Mutating a nanobody against a Ktedonobacter ferredoxin

Target, ferredoxin from Ktedonobacter: MHEPIIESHLQQYTQACNYCHAVCEQTLHYCLHKGGRLLQGDCVQALIDCSQICQLTQDLTLRQSPLQERARDLCAEACHRCTQTCQQFQEDAQMHACANMCQQCATACQ

Starting nanobody, numbered sequentially along its chain: QVQLQESGGGLVQAGGSLRLSCAASGSISDLNVPGWYRQAPGKQRELVAAITVFGVPSYANSVKGRFTISRDNAANTVYLQMNSLKPEDTAVYYCNVEDDSGGGRVSDYWGQGTQVTVSS

Co-folded model of the target and the binder:
């Protein structure tokens, strides 16, 4: 097992960003169709921002852009915000799972 | 339309284990995030565990490290492995699926529940 350390970190960042992006998109769809309190406050905006920034961060990481470290910092911030907003609905399975995924992504990007 | 049946509950001594199953009949979206909930007498129902379509689980703090949620999409079944059970885990356990594949409405499906009793 002689994989470069750079490839290991690449896989970690891109998998975390990929999963978080997907779960945020699913959760956005879920919120829009369930309605009610899920549409109030910052939840929808946080989900959109997190989804878009995770996709951007994945792309920049895969291309080894000189912007990738700044992108990961922004991604960690967006994921923390998304975690906090989804945690307001902890008794909802979708929102709980999304908060957990966003927290994992924030940690991976730090 | 969709029916959920919980099973695997029972009476167990503290420190013991149980495995709950939730079998779905009918068609549900692969994109749902099923969850296990519990309700003790006189208390509100609380989320215990949920699992994403990618198989990534999440847990309430009170059960972390002791419970494991898993899903078998081919069998249309969700499991909850409960280890190191405590009297505080005594409750009726329900599974829930919210399916949003049908025309922009979220359909909320619950089972009848299965009793878990943990004696000290």
């Amino acid at each position: 097992m002689h994989e470069p350390i750079i490839e290991s970190h690449l896989q970690q960042y891109t998998q975390a960003c990929n999963y978080c992006h997907a779960v945020c998109e699913q959760t956005l769809h879920y919120c829009l169709h369930k309605g009610g309190r899920l549409l109030q406050g910052d939840c929808v905006q946080a989900l959109i921002d997190c989804s878009q920034i995770c996709q951007l961060t994945q792309d920049l990481t895969l291309r080894q852009s000189p912007l990738q470290e700044r992108a990961r910092d922004l991604c960690a911030e967006a994921c923390h915000r998304c975690t906090q907003t989804c945690q307001q609905f902890q008794e909802d399975a979708q929102m709980h799972a999304c908060a957990n995924m966003c927290q994992q992504c924030a940690t991976a990007c730090q | 339309q969709v029916q959920l049946q919980e099973s695997g509950g029972g009476l167990v001594q503290a420190g013991g284990s149980l495995r709950l199953s939730c079998a779905a009949s009918g068609s549900i979206s692969d994109l749902n995030v099923p969850g296990w909930y519990r309700q003790a007498p006189g208390k509100q129902r609380e989320l215990v565990a949920a699992i994403t379509v990618f198989g990534v689980p999440s847990y309430a703090n009170s059960v972390k490290g002791r419970f494991t949620i898993s899903r078998d999409n081919a069998a249309n079944t969700v499991y909850l492995q409960m280890n190191s059970l405590k009297p505080e885990d005594t409750a009726v356990y329900y599974c829930n699926v919210e399916d949003d594949s049908g025309g922009g409405r979220v359909s909320d499906y619950w089972g009848q529940g299965t009793q878990v009793t943990v004696s000290s």

Every structure and binding effect here is a model's prediction, not a measurement.

1. Q: With tyrosine in place of Phe54, histidine in place of Ser58 and serine in place of Gly104, is binding tightened or loosened? A: Greatly loosened, the model predicts. In CDR2, Phe54 lies against target Tyr19, Ala22 and Val23, while Ser58 hydrogen-bonds to target His96. The candidate finds no reliable pose, so the cause is unclear.

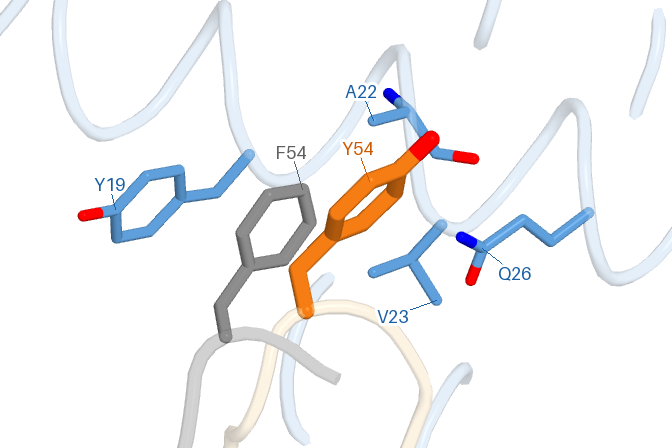
Tyrosine in place of Phe54, overlaid on the earlier pose near Tyr19, Ala22 and Val23, with the old side chain gray, the new orange and target residues blue. The close-ups each come from a single predicted structure, whose polar contacts are dashed; the description keeps to bonds found in a majority of the models.

2. Q: Are alanine in place of Val33 and glycine in place of Val53 a gain or a loss? A: A predicted loss. Val33 in CDR1 rests on target Gln94, and Val53 in CDR2 grazes target Gln26. Trimming both may remove support, but the candidate's pose is too uncertain to tell.

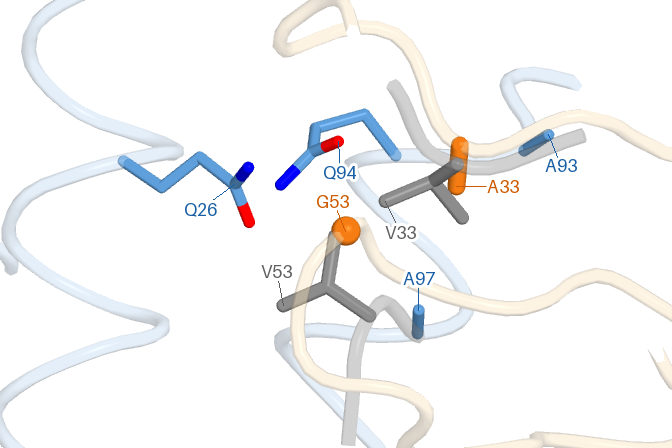
Alanine in place of Val33 and glycine in place of Val53, near target Gln26 and Gln94.

3. Q: Do serine in place of Thr52, leucine in place of Val53 and arginine in place of Gly104 make a stronger binder? A: No, predicted binding is about the same. All three positions meet the target only lightly, before and after. Framework Tyr37 loses its hydrogen bond to target Glu91's backbone, and the starting design stays.

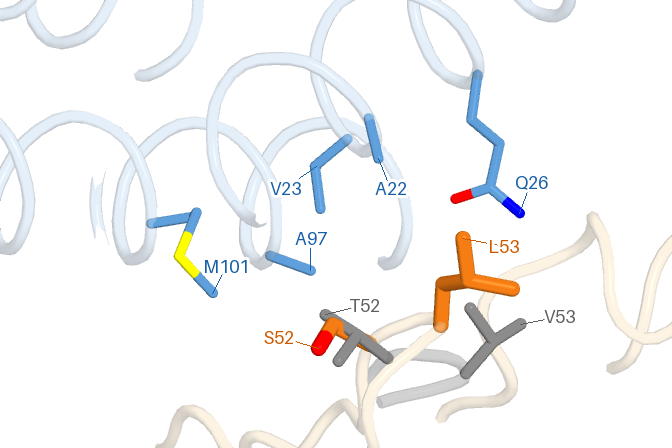
Serine in place of Thr52 and leucine in place of Val53, near target Gln26 and Ala97.

4. Q: With asparagine in place of Glu98, candidate and running best bind about equally: true or false? A: False; the candidate is predicted to bind better and becomes the running best. This CDR3 glutamate hydrogen-bonds to target Tyr30 and pairs with target Lys34, but sits near the target's negative Asp92. Neutral asparagine gives up those bonds and still leans on Tyr30, so relief from repulsion probably outweighs their loss. Binder Gly104 also gains a backbone hydrogen bond to target His33.

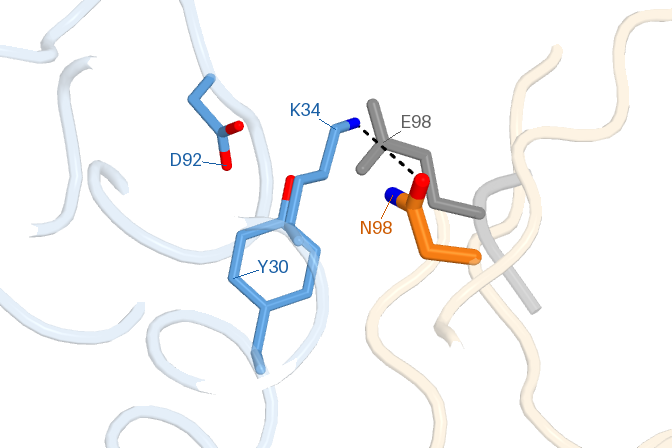
Asparagine in place of Glu98, with target Tyr30, Lys34 and Asp92.

5. Q: How do histidine in place of Asn32 and asparagine in place of Asp108 stack up against the running best? A: Behind it, in the prediction. Position 32 has no lasting target contact either way. Asp108 in CDR3 forms a salt bridge with target Lys34 that asparagine cannot, making this the likelier cause.

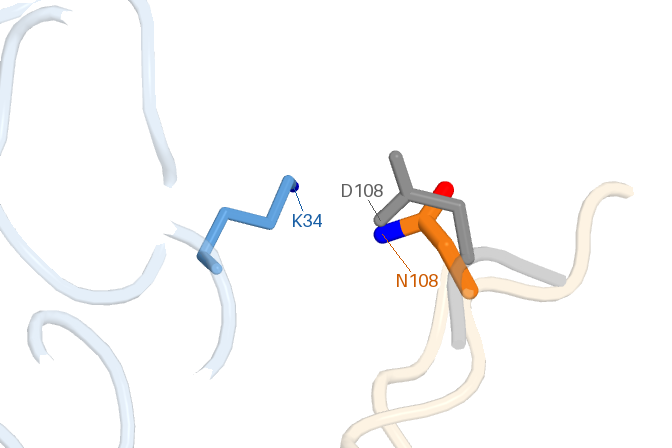
Asparagine in place of Asp108, beside target Lys34.

6. Q: What would you expect from phenylalanine in place of Leu31 and threonine in place of Pro57? A: Expect weaker binding. Phe31 loses leucine's faint contact with target Gln26. Thr57 keeps the backbone hydrogen bond to target Asn100, but despite gains nearby, binder Tyr37 slips off target Ala93 and binder Phe54 off target Tyr19.

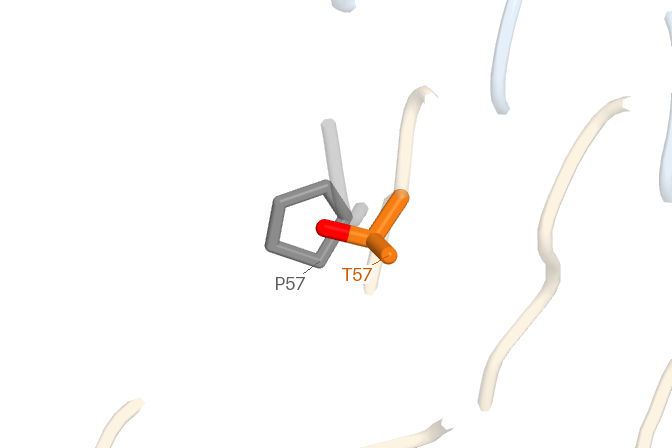
Threonine in place of Pro57, with no target residue close enough to draw.

7. Q: With only asparagine in place of Asp108, is binding tightened or loosened? A: Sharply loosened, by the look of the model. The salt bridge to target Lys34 fades to a glancing contact, suggesting that the charge matters. The contacts don't explain why this fares worse than candidate 5.

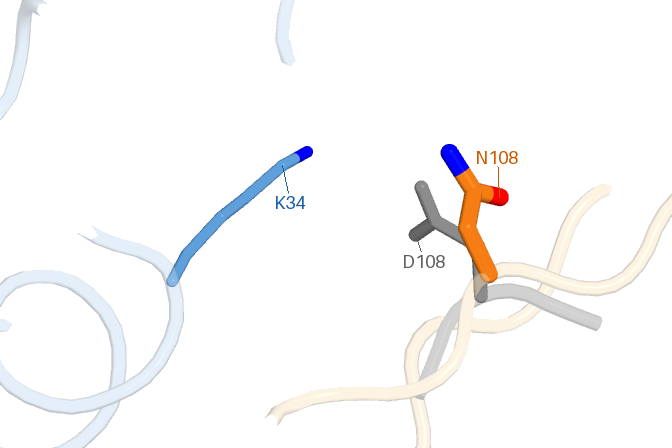
Asparagine in place of Asp108, with target Lys34.

8. Q: Is serine in place of Val53 a gain or a loss? A: A predicted gain, and it is carried forward. Valine merely brushes target Gln26, whereas serine hydrogen-bonds to it. A hydroxyl seems to suit that polar amide, even though binder Thr52 loses its packing against target Val23.

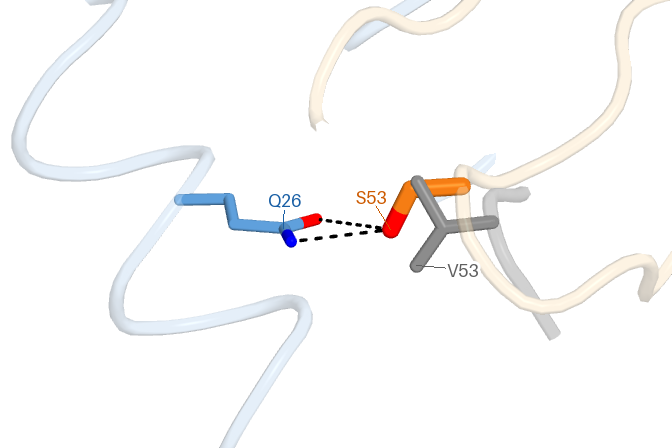
Serine in place of Val53, beside target Gln26.

9. Q: Does threonine in place of Pro57, on its own, make a stronger binder? A: No, it is predicted to be weaker. The backbone bond to target Asn100 survives, but binder Tyr37 and Phe54 again lose target Ala93 and Tyr19, respectively. Proline's rigid ring may hold CDR2 in a shape that seats the wider interface.

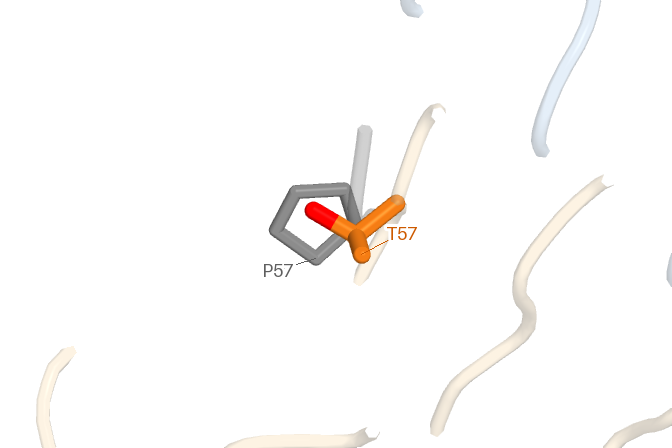
Threonine in place of Pro57, with no target residue within drawing range.

10. Q: With leucine in place of Phe54 and isoleucine in place of Val106, binding stays about equal: true or false? A: False; modelled binding improves, and both mutations are kept. Leu54 retains target Tyr19 but lets go of Val23. In CDR3, the larger Ile106 keeps target Tyr30 and His33 and reaches Lys34 too. That extra packing may help, though neither mutation is tested alone.

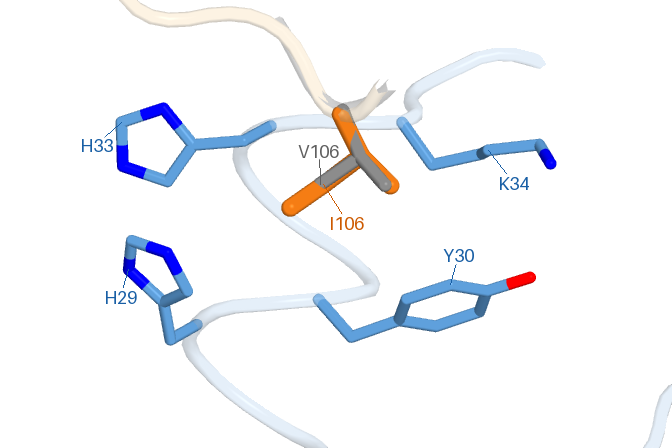
Isoleucine in place of Val106, with target Tyr30, His33 and Lys34.

11. Q: How does phenylalanine in place of Val56 stack up against the running best? A: Behind it on predicted binding. The ring meets the same target residues as valine, Tyr19 and Met101, while binder Leu54 loses Tyr19 and binder Tyr37 loses its packing on target Ala93. In this setting, the bulk seems to displace neighbours without finding new partners.

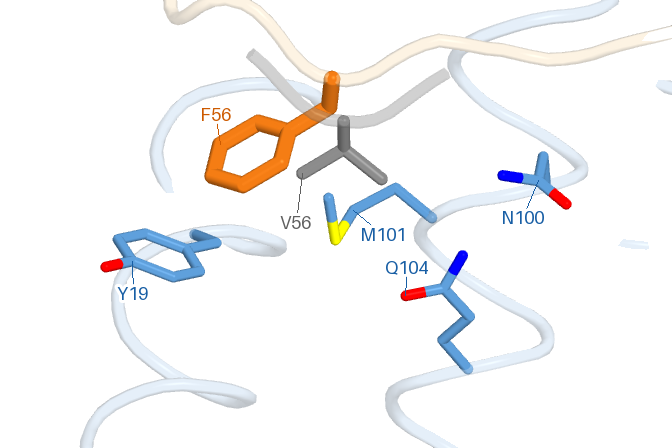
Phenylalanine in place of Val56, with target Tyr19 and Met101.

12. Q: What would you expect from alanine in place of Val33 alone? A: Expect weaker binding. Alanine still contacts target Gln94 and even adds a backbone hydrogen bond to it. The contacts don't explain the drop, though valine may simply fill the space better.

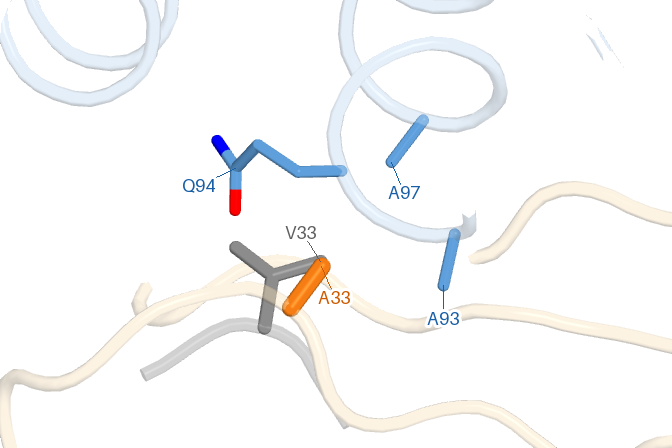
Alanine in place of Val33, near target Ala93 and Gln94.

13. Q: With isoleucine in place of Val33 and threonine in place of Arg105, is binding tightened or loosened? A: Loosened, the model suggests. Ile33 extends from target Gln94 to Ala97, while Thr105 loses arginine's slight contact with target His33. Either mutation could be responsible.

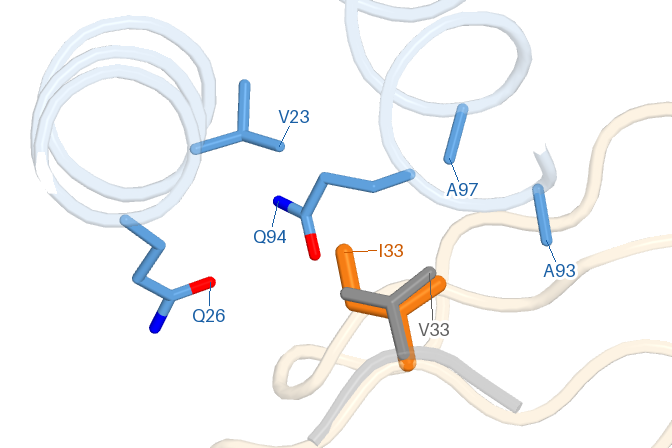
Isoleucine in place of Val33, near target Gln94 and Ala97.

14. Q: Are serine in place of Pro57, histidine in place of Ser58 and isoleucine in place of Gly104 a gain or a loss? A: A large predicted loss, with no dependable pose. The original residues hydrogen-bond to target Asn100, His96 and His33, respectively. His58 also features in candidate 1, raising an unproven suspicion that its ring is too big here.

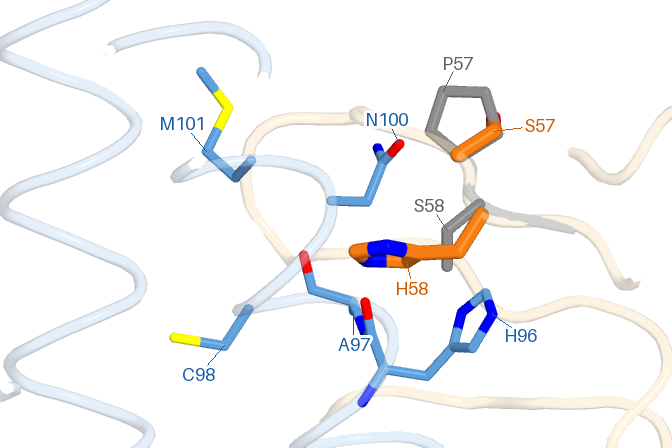
Serine in place of Pro57 and histidine in place of Ser58, overlaid on the earlier pose near target His96 and Asn100.

15. Q: Do alanine in place of Val33, phenylalanine in place of Val56 and leucine in place of Gly104 make a stronger binder? A: No, a weaker one is predicted. Ala33 adds target Ala93 and Phe56 adds target Val23. However, Leu104 lacks glycine's backbone bond to target His33, and binder Asp108's salt bridge disappears. The new packing apparently fails to compensate.

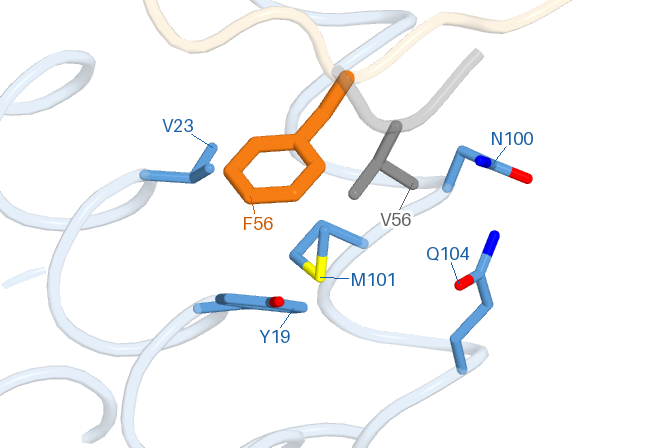
Phenylalanine in place of Val56, with target Tyr19, Val23 and Met101.

16. Q: With glutamate in place of Asp100 and leucine in place of Gly104, binding stays about equal: true or false? A: False; predicted binding is worse. The longer Glu100 in CDR3 turns a light touch on target His29 into a hydrogen bond, but Leu104 again forfeits the bond to target His33. Glycine may permit a backbone shape that leucine resists.

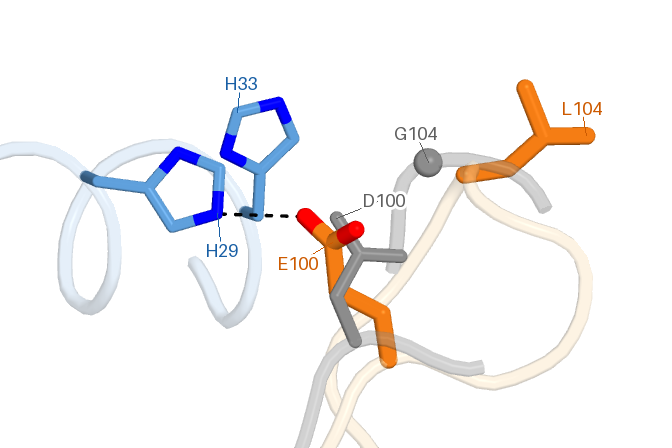
Glutamate in place of Asp100 and leucine in place of Gly104, with target His29 and His33.

17. Q: How do threonine in place of Pro57, leucine in place of Gly104 and lysine in place of Arg105 stack up? A: Far behind the running best, in the model. Lys105 skims target His33 as arginine does, and Thr57 still bonds to target Asn100. But position 104's backbone bond is gone, and binder Leu54 and Val56 both leave target Tyr19. Disturbances in CDR2 and CDR3 may add up.

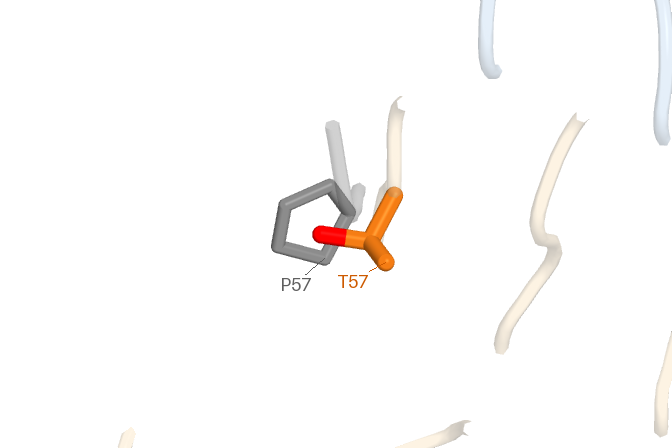
Threonine in place of Pro57, with no target residue near enough to show.

18. Q: What would you expect from glutamate in place of Asp100 alone? A: Expect roughly unchanged binding, so the running best stands. The hydrogen bond to target His29 forms without evident benefit, which points to Leu104 as the liability in candidate 16.

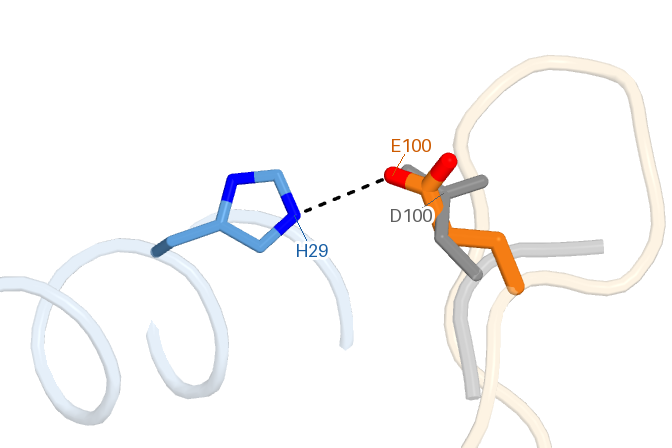
Glutamate in place of Asp100, beside target His29.

19. Q: With alanine in place of Pro34, phenylalanine in place of Val56 and glutamate in place of Asp100, is binding tightened or loosened? A: Tightened, by the model's account, and all three are kept. Ala34 in CDR1 just reaches target Ala93, where proline has no stable contact. Phe56 spans target Tyr19, Val23 and Met101, binder Leu54 shifts from Tyr19 to target Gln26, and Glu100 bonds to target His29. Neither Phe56 nor Glu100 helps alone, so Ala34 may let the loops settle differently, but its role is never isolated.

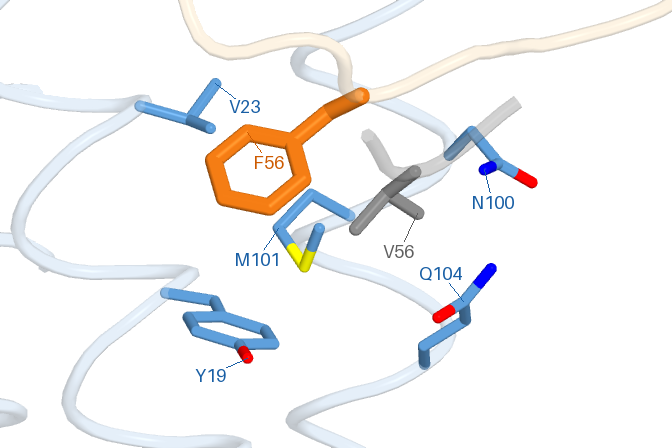
Phenylalanine in place of Val56, among target Tyr19, Val23 and Met101.

Candidate 19 is the overall best, with a confidently modelled interface and far better predicted binding than the start: QVQLQESGGGLVQAGGSLRLSCAASGSISDLNVAGWYRQAPGKQRELVAAITSLGFPSYANSVKGRFTISRDNAANTVYLQMNSLKPEDTAVYYCNVNDESGGGRISDYWGQGTQVTVSS

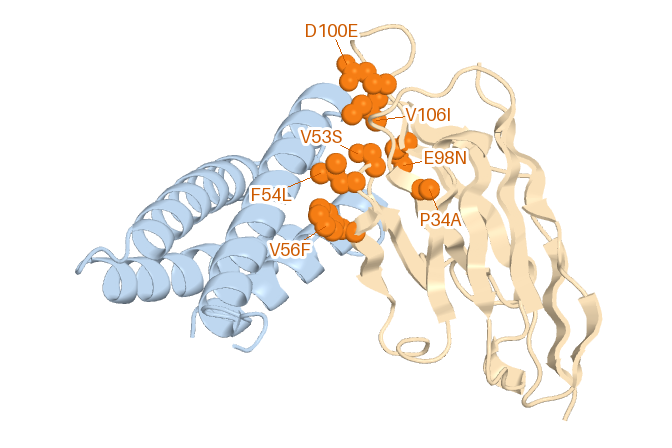
The final complex, with the target pale blue, the binder pale orange and the changed side chains as orange spheres.

So what does this target want? Along its helix bearing Tyr30, His33 and Lys34, the predictions favor a neutral amide at binder position 98, a negative charge at 108, glycine at 104 and a branched hydrophobic residue at 106. Target Gln26 suits a small hydrogen-bonding partner such as Ser53.

Across target Glu91 to Asn100, they favor keeping binder Val33, Pro57 and Ser58, along with the unmutated Tyr37, Leu47 and Ala50. The target's Tyr19, Val23 and Met101 patch takes hydrophobic side chains from CDR2, though Phe56 is favored only alongside Ala34 and Glu100.

The predictions argue against an acid at binder position 98 near target Asp92, neutralizing Asp108, shrinking Val33, threonine at 57, leucine at 104 and, less certainly, histidine at 58.